Client: The target has a phenylalanine on one helix, with aliphatic side chains and several glutamates nearby. How does a nanobody engage that patch?

Consultant: The target is a DUF2508 domain-containing protein from Syntrophomonas, possibly just one domain of it. Every structure and binding outcome here is a computed prediction, with no laboratory measurement behind it.

Client: The target sequence is: MKICATIWDWACNYLVLKEDDESKKEVSLEDMLQDAHREVQEAENLFARVEDEEMIDYAILNLQAAEKRYNYLLKIMKEQGKAEESLES

The starting nanobody, our first baseline, is: DVQLQASGGGSVQAGGSLRLSCVASQNIYLMTILGWYRQVPGSQRERVALIVSGVVSYAGSVEGRFTISRDNAKNSIYLQMNNLKPEDSAVYYCRADLYKTYWGQGTQVTVSS

Co-folded model of the target and the binder:
Amino acid sequence: MKICATIWDWACNYLVLKEDDESKKEVSLEDMLQDAHREVQEAENLFARVEDEEMIDYAILNLQAAEKRYNYLLKIMKEQGKAEESLES
Amino acid sequence: DVQLQASGGGSVQAGGSLRLSCVASQNIYLMTILGWYRQVPGSQRERVALIVSGVVSYAGSVEGRFTISRDNAKNSIYLQMNNLKPEDSAVYYCRADLYKTYWGQGTQVTVSS
């Protein structure tokens, strides 16, 4: 337990204790790819249901951005597959 | 550059049907946005139907009556317009996006009551 010498140190201890509860998460490339795919599906739903003319441009840009992230992660995953395939040869 | 050639317009009675076609000079598989807009004199061009990433969105005034489709092999997009109303009368423009937005030359649709 960290002990601070002043009232500002007391607030410092309180903030540090909140950060200690962070659990380690292993985020795999597959998990990131699944999350990106879900974001594409959500963006597709927004675009399909948009009614407001001013929201159409946002919906299109949102969908295109989600697709670019998904395609980038897919490209990285394929490059990992090629590297692993070369090691097997 | 992408060149778009629209066709299929004409005159019909209310309740009738028309099918618009738009042929592109490049593979529409490469296009990020495909669609149809319409314009009456004195008004801004308005969205009728769009395809983005295989997802279709329609203006509320045409949903259930109009169907947008594409044929990658023929480099064409289509608009099937059923149960036409006089307020559907306009010049219809196809749209395709690659690096910028490209427009067809327009095809006139006239619906008489």

Numbering runs sequentially along each chain, without an antibody scheme, and every change is in the nanobody. What touches what?

Consultant: The phenylalanine is the target's Phe47, and the nanobody's CDR2 loop gathers around it with Leu50, Val52, Val55 and Ser57. Ser53, in the same loop, hydrogen-bonds to target Glu67. In CDR1, Ile33 rests on target Ile60, while framework Arg47 forms a salt bridge with target Glu53.

Client: The first step puts lysine in place of Ile33 and glutamate in place of Val55. Is that likely to hurt?

Consultant: Yes, predicted binding is far worse. Ile33 lies against target Ile60, and Val55 against target Glu44, Phe47 and Ala48. The variant has no reliable placement, but both changes put charge on largely nonpolar contacts, and the new glutamate may also repel Glu44.

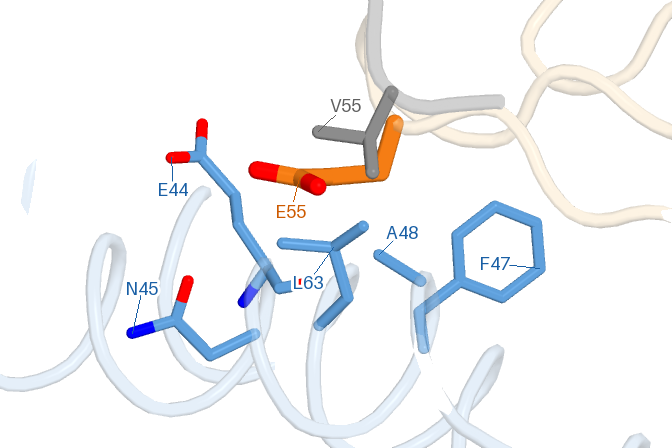
Glutamate in place of Val55, overlaid on the baseline pose near target Glu44, Phe47 and Ala48, with the old side chain gray, the new one orange and target residues blue. Throughout, dashed lines are the polar contacts of just the one model drawn; some don't hold up in repeat predictions, and the text doesn't count them.

Client: Evaluate arginine in place of Ser53 with threonine in place of Val55: better, worse or equivalent?

Consultant: Worse, as modelled, and the binding position becomes uncertain. Arginine could in principle pair with target Glu67, but it is much longer than the serine bonded there. Threonine keeps valine's shape while bringing a hydroxyl to a mostly nonpolar contact.

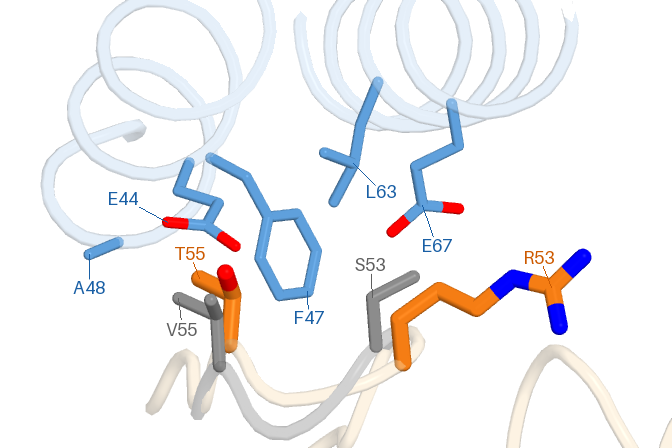
Arginine at 53 and threonine at 55, overlaid on the baseline pose near target Phe47 and Glu67.

Client: Does tyrosine in place of Ser53, with aspartate in place of Ser57, make it stick better?

Consultant: No, expected binding falls sharply, with no dependable pose. Ser53 bonds to target Glu67, and Ser57 to the backbone of target Phe47. Tyrosine may be too bulky for the first job, and aspartate cannot donate a hydrogen bond to a backbone carbonyl.

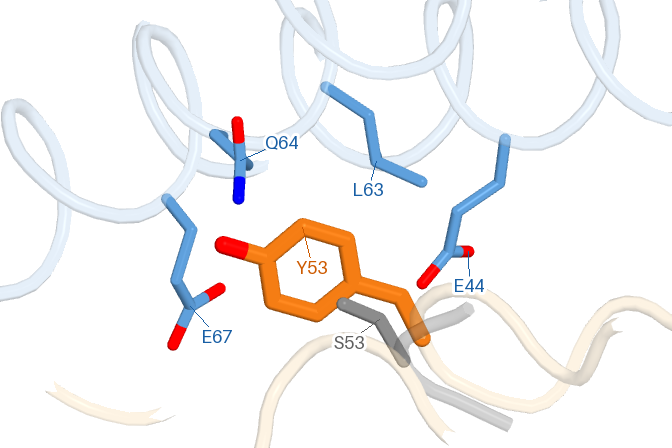
Tyrosine in place of Ser53, near target Leu63, Gln64 and Glu67.

Client: Would tryptophan in place of Val52 and tyrosine in place of Ser57 hurt?

Consultant: Yes, the prediction is much worse. Val52 nestles among target Phe47, Ile60 and Leu63, and Ser57 also lies against Phe47. Large rings probably crowd that space, though no trustworthy pose emerges to show it.

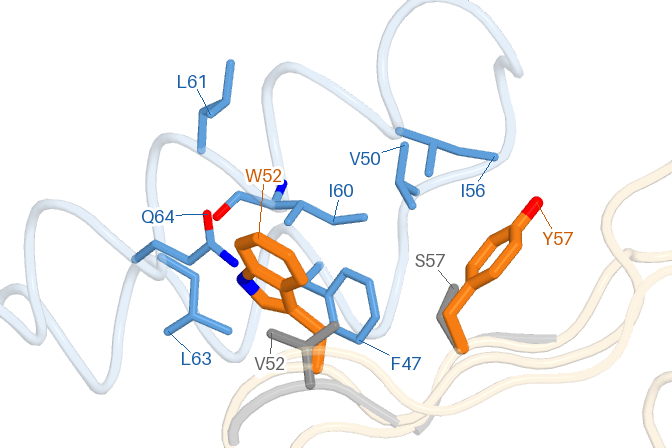
Tryptophan at 52 and tyrosine at 57, overlaid on the baseline pose near target Phe47, Ile60 and Leu63.

Client: How do you rate glutamate in place of Ile33 with glycine in place of Leu50?

Consultant: A far worse binder by prediction, with no settled position. Glutamate brings charge to target Ile60, and glycine removes a side chain covering target Phe47. Either could undermine the hydrophobic contact.

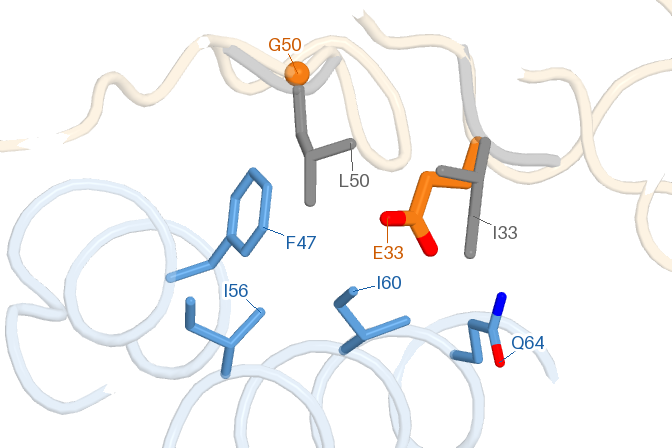
Glutamate at 33 and glycine at 50, overlaid on the baseline pose near target Phe47 and Ile60.

Client: Does binding improve with glycine in place of Leu50, isoleucine in place of Val55 and asparagine in place of Ser57?

Consultant: No, computed binding is worse and the pose is unresolved. All three original residues touch target Phe47. Losing the leucine is a plausible cause, but this step cannot separate it from the other changes.

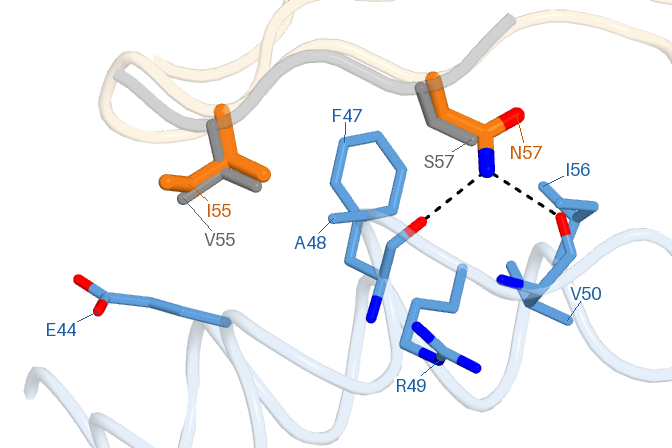
Isoleucine at 55 and asparagine at 57, near target Glu44, Phe47 and Val50.

Client: Is tyrosine in place of Val52, with arginine in place of Val56, likely to do harm?

Consultant: Yes, it is predicted to weaken binding, and the placement is doubtful. Val56 only grazes target Phe47 and Ala48, so I suspect the tyrosine more: it brings a large ring and a hydroxyl to valine's hydrophobic seat.

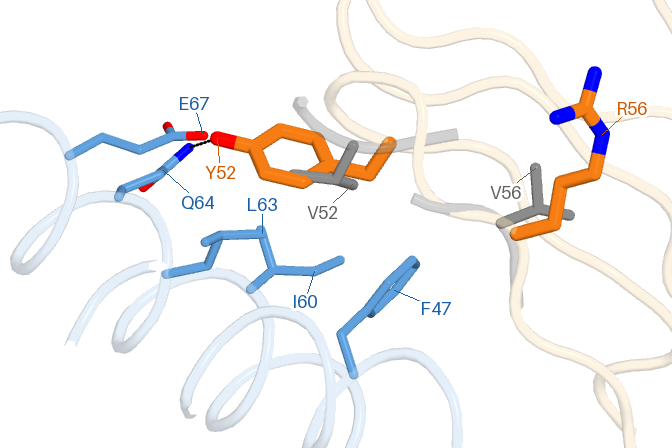
Tyrosine at 52 and arginine at 56, near target Phe47, Ile60 and Leu63.

Client: Evaluate leucine in place of Val52 with lysine in place of Ala59.

Consultant: A far better binder in the prediction, and it becomes the baseline. Leu52 keeps valine's contacts with target Phe47, Ile60 and Leu63 and also reaches Gln64, suggesting that it fills the space more fully. Lys59 brushes target Glu51, where alanine had no steady contact, and their opposite charges may help. Neither change can take sole credit. The gain comes even though framework Glu46 now sits against the like-charged target Glu53.

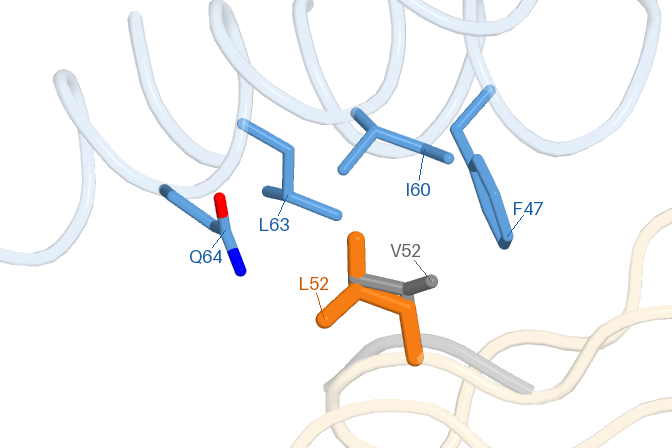
Leucine in place of Val52, among target Phe47, Ile60, Leu63 and Gln64.

Client: Does valine in place of Ile51, with aspartate in place of Ser57, tighten binding?

Consultant: No, modelled binding is far worse, without a credible pose. Ile51 hardly meets target Phe47, though it may support the loop. Aspartate at 57 again accompanies a large loss, consistent with a need for a hydrogen-bond donor facing the target backbone.

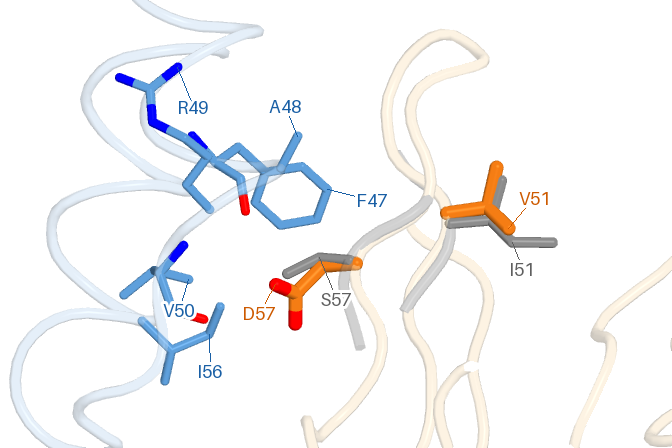
Valine at 51 and aspartate at 57, near target Phe47 and Val50.

Client: Will glutamate in place of Leu52 and phenylalanine in place of Tyr58 hurt?

Consultant: Yes, badly, according to the prediction, which no longer places the nanobody reliably. Tyr58 only skims target Val50 and Glu51. The likelier cause is a carboxylate among target Phe47, Ile60 and Leu63, where it would shed water without gaining a partner.

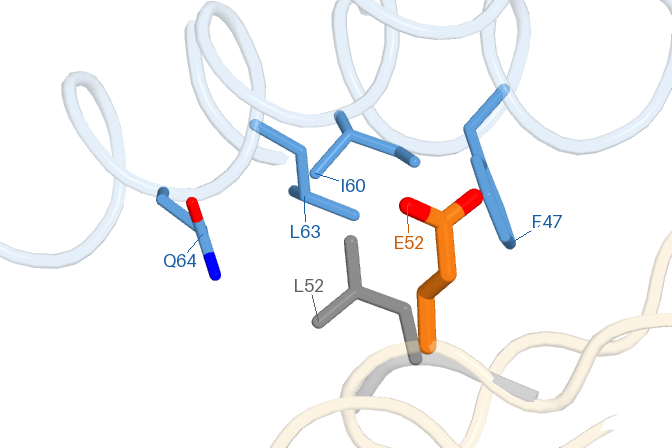
Glutamate in place of Leu52, overlaid on the baseline pose near target Phe47, Ile60 and Leu63.

Client: Better, worse or equivalent: glycine in place of Leu50, serine in place of Leu52 and asparagine in place of Ser53?

Consultant: Far worse in the model, with no clear pose. Both leucines covering target Phe47 are gone, which probably strips away much of the hydrophobic contact and masks whatever asparagine does at target Glu67.

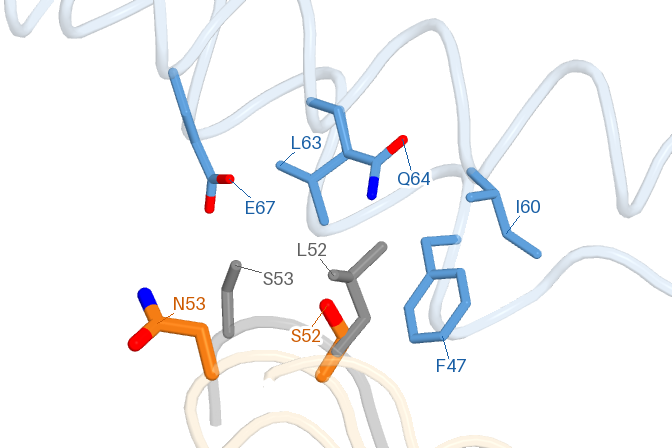
Serine at 52 and asparagine at 53, overlaid on the baseline pose near target Phe47, Leu63 and Glu67.

Client: Does it stick better with phenylalanine in place of Leu50, leucine in place of Val55 and threonine in place of Ser57?

Consultant: No, predicted binding drops steeply and the pose is uncertain. Each change preserves chemical character but enlarges a residue touching target Phe47, so together they may overfill the space around its ring.

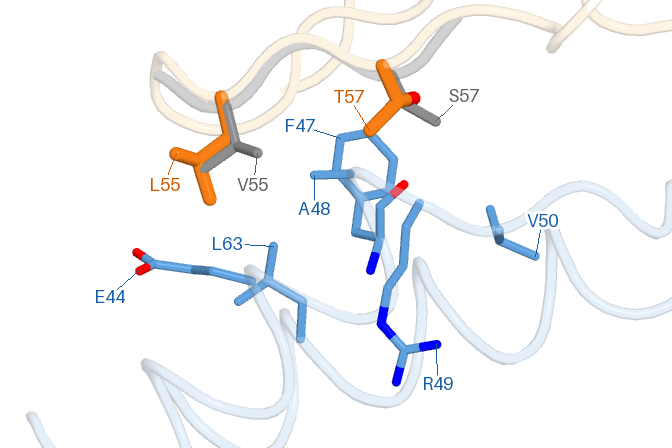
Leucine at 55 and threonine at 57, overlaid on the baseline pose near target Glu44, Phe47 and Ala48.

Client: Is there likely harm in leucine in place of Val56, asparagine in place of Ser57 and arginine in place of Lys100?

Consultant: No, they are predicted to help, and all three enter the baseline. Asn57 keeps serine's packing and backbone hydrogen bond with target Phe47 and adds a bond to the backbone of target Val50, plausibly through its longer reach. Framework Arg47 forms salt bridges with target Glu51 and Glu53, while Leu52 loses target Gln64. Position 56 remains marginal, and position 100, in CDR3, has no steady contact either way. Asparagine is the most visible explanation, though it is not isolated.

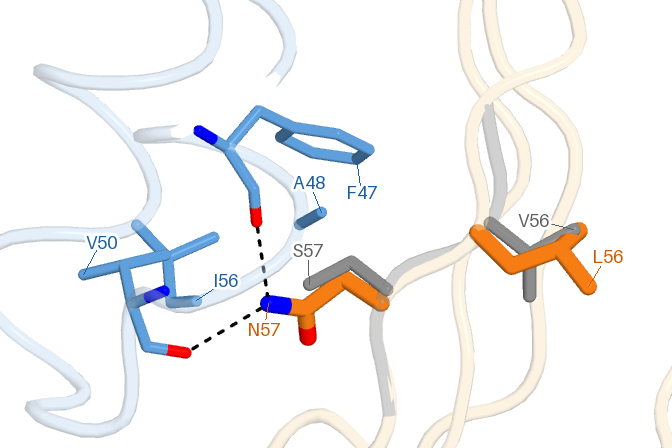
Leucine at 56 and asparagine at 57, near target Phe47, Ala48 and Val50.

Client: Evaluate leucine in place of Ile33 with serine in place of Leu50.

Consultant: Much worse by prediction, with no firm placement. Leucine could still offer target Ile60 a nonpolar surface, albeit differently shaped. The small, polar serine seems the bigger problem, since it cannot cover target Phe47 as Leu50 does.

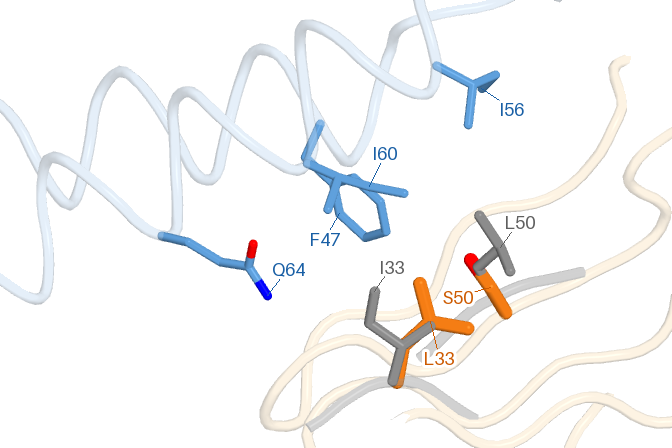
Leucine at 33 and serine at 50, overlaid on the baseline pose near target Phe47 and Ile60.

Client: Does binding benefit from isoleucine in place of both Leu50 and Leu52, plus tryptophan in place of Tyr58?

Consultant: No, expected binding is far worse, and no convincing pose results. Isoleucine branches closer to the backbone than leucine, which may spoil the fit on target Phe47. Tryptophan also adds bulk where Tyr58 just grazes target Glu51, so the cause stays open.

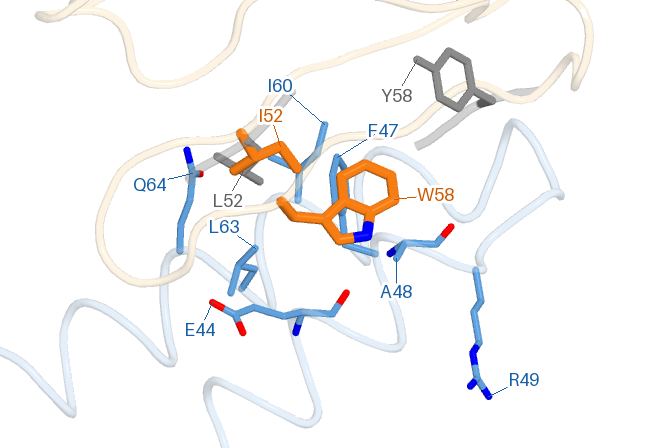
Isoleucine at 52 and tryptophan at 58, overlaid on the baseline pose near target Phe47, Ile60 and Leu63.

Client: Would serine in place of Tyr29 and valine in place of Ile33 hurt?

Consultant: No, computed binding improves, and this becomes the baseline. Val33 still rests on target Ile60, and Leu52 regains target Gln64. Position 29 in CDR1 has no steady contact before or after. The smaller valine may let the surfaces settle together, but the contacts explain little of the gain.

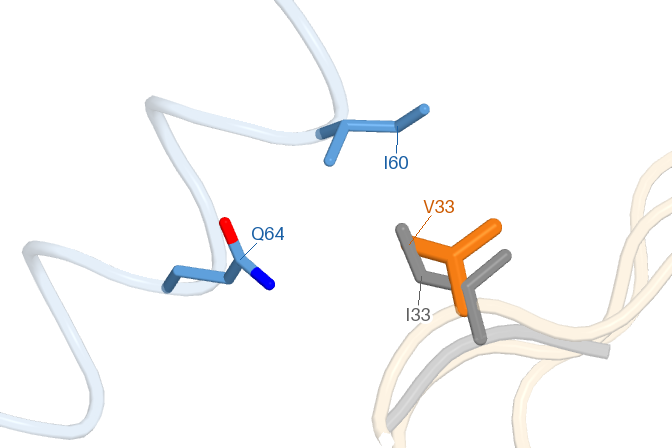
Valine in place of Ile33, near target Ile60 and Gln64.

Client: What is the verdict on phenylalanine in place of Leu52 with asparagine in place of Ser53?

Consultant: A worse binder, as predicted. Phe52 touches the same target residues as leucine, Asn53 retains the hydrogen bond to target Glu67, and framework Glu46 presses against target Glu53. Those like charges also meet in an earlier improved design, so the contacts give no clear explanation. The larger side chains may simply fit less comfortably.

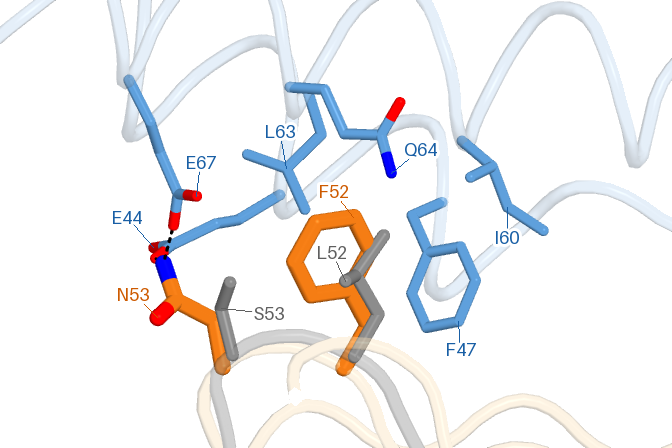
Phenylalanine at 52 and asparagine at 53, near target Phe47, Leu63 and Glu67.

Client: Does it hold better with glutamate in place of Leu52, phenylalanine in place of Leu56 and proline in place of Asn57?

Consultant: No, modelled binding is far worse, and the position cannot be trusted. Glutamate again brings charge to the hydrophobic patch, and proline cannot supply asparagine's hydrogen bonds to the backbone of target Phe47 and Val50. The peripheral position 56 probably matters less.

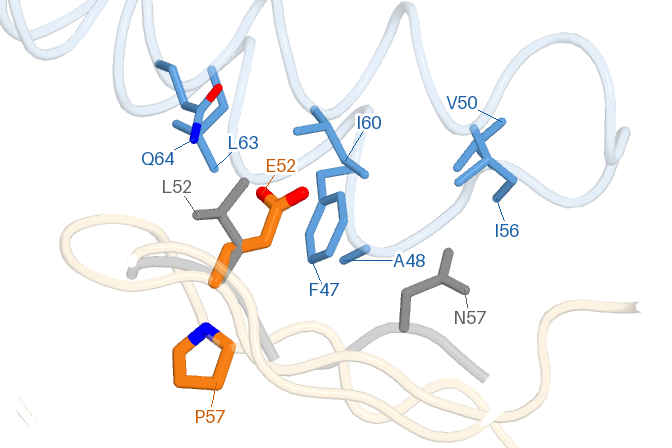
Glutamate at 52 and proline at 57, overlaid on the baseline pose near target Phe47, Val50 and Ile60.

Client: Is serine in place of both Thr32 and Leu52 likely to hurt?

Consultant: Yes, predicted binding is worse. Position 32 in CDR1 just brushes target Gln64 either way, but Ser52 keeps only target Phe47, losing Ile60, Leu63 and Gln64. A new salt bridge from the nanobody's Arg95 to target Asp57 apparently fails to make up for that packing.

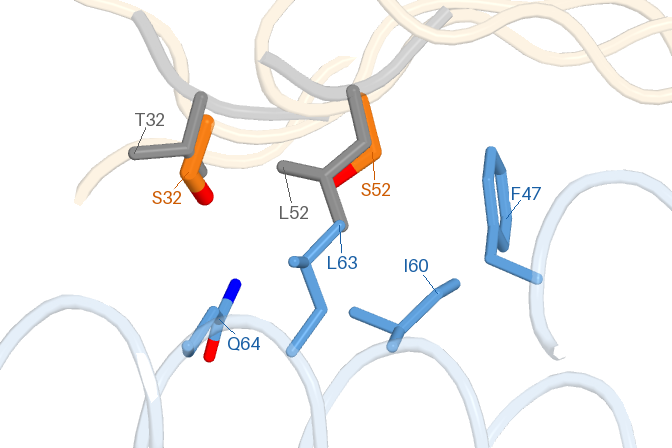
Serine at 32 and 52, near target Phe47, Ile60, Leu63 and Gln64.

Client: Which design is best overall?

Consultant: The baseline carrying Ser29, Val33, Leu52, Leu56, Asn57, Lys59 and Arg100. It is predicted to bind far better than the start, with a confidently modelled interface.

Its sequence is: DVQLQASGGGSVQAGGSLRLSCVASQNISLMTVLGWYRQVPGSQRERVALILSGVLNYKGSVEGRFTISRDNAKNSIYLQMNNLKPEDSAVYYCRADLYRTYWGQGTQVTVSS

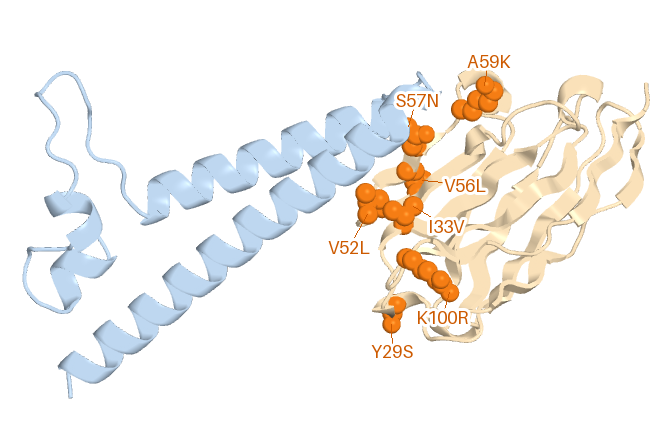
The whole final complex, with the target pale blue, the nanobody pale orange and side chains that differ from the start as orange spheres.

Client: So what does this target want from a binder?

Consultant: The predictions favor a close aliphatic fit around target Phe47, supplied by the nanobody's Leu50, Leu52 and Val55. Leu52 extends to target Ile60, Leu63 and Gln64, and a small hydrophobic residue at 33, valine in the best design, covers Ile60.

Around that core, they favor compact, neutral hydrogen-bond donors: Ser53 for target Glu67, and Asn57 for the backbone of target Phe47 and Val50. At the acidic edge, the nanobody's Arg47, never varied here, pairs with target Glu51 and Glu53.

Most changes come in groups, so individual verdicts are inferences. With that caution, the predictions argue against charge at 33, 52 or 55, aspartate or proline at 57, aromatic rings at 52, and cutting Leu50 or Leu52 down to a very small residue.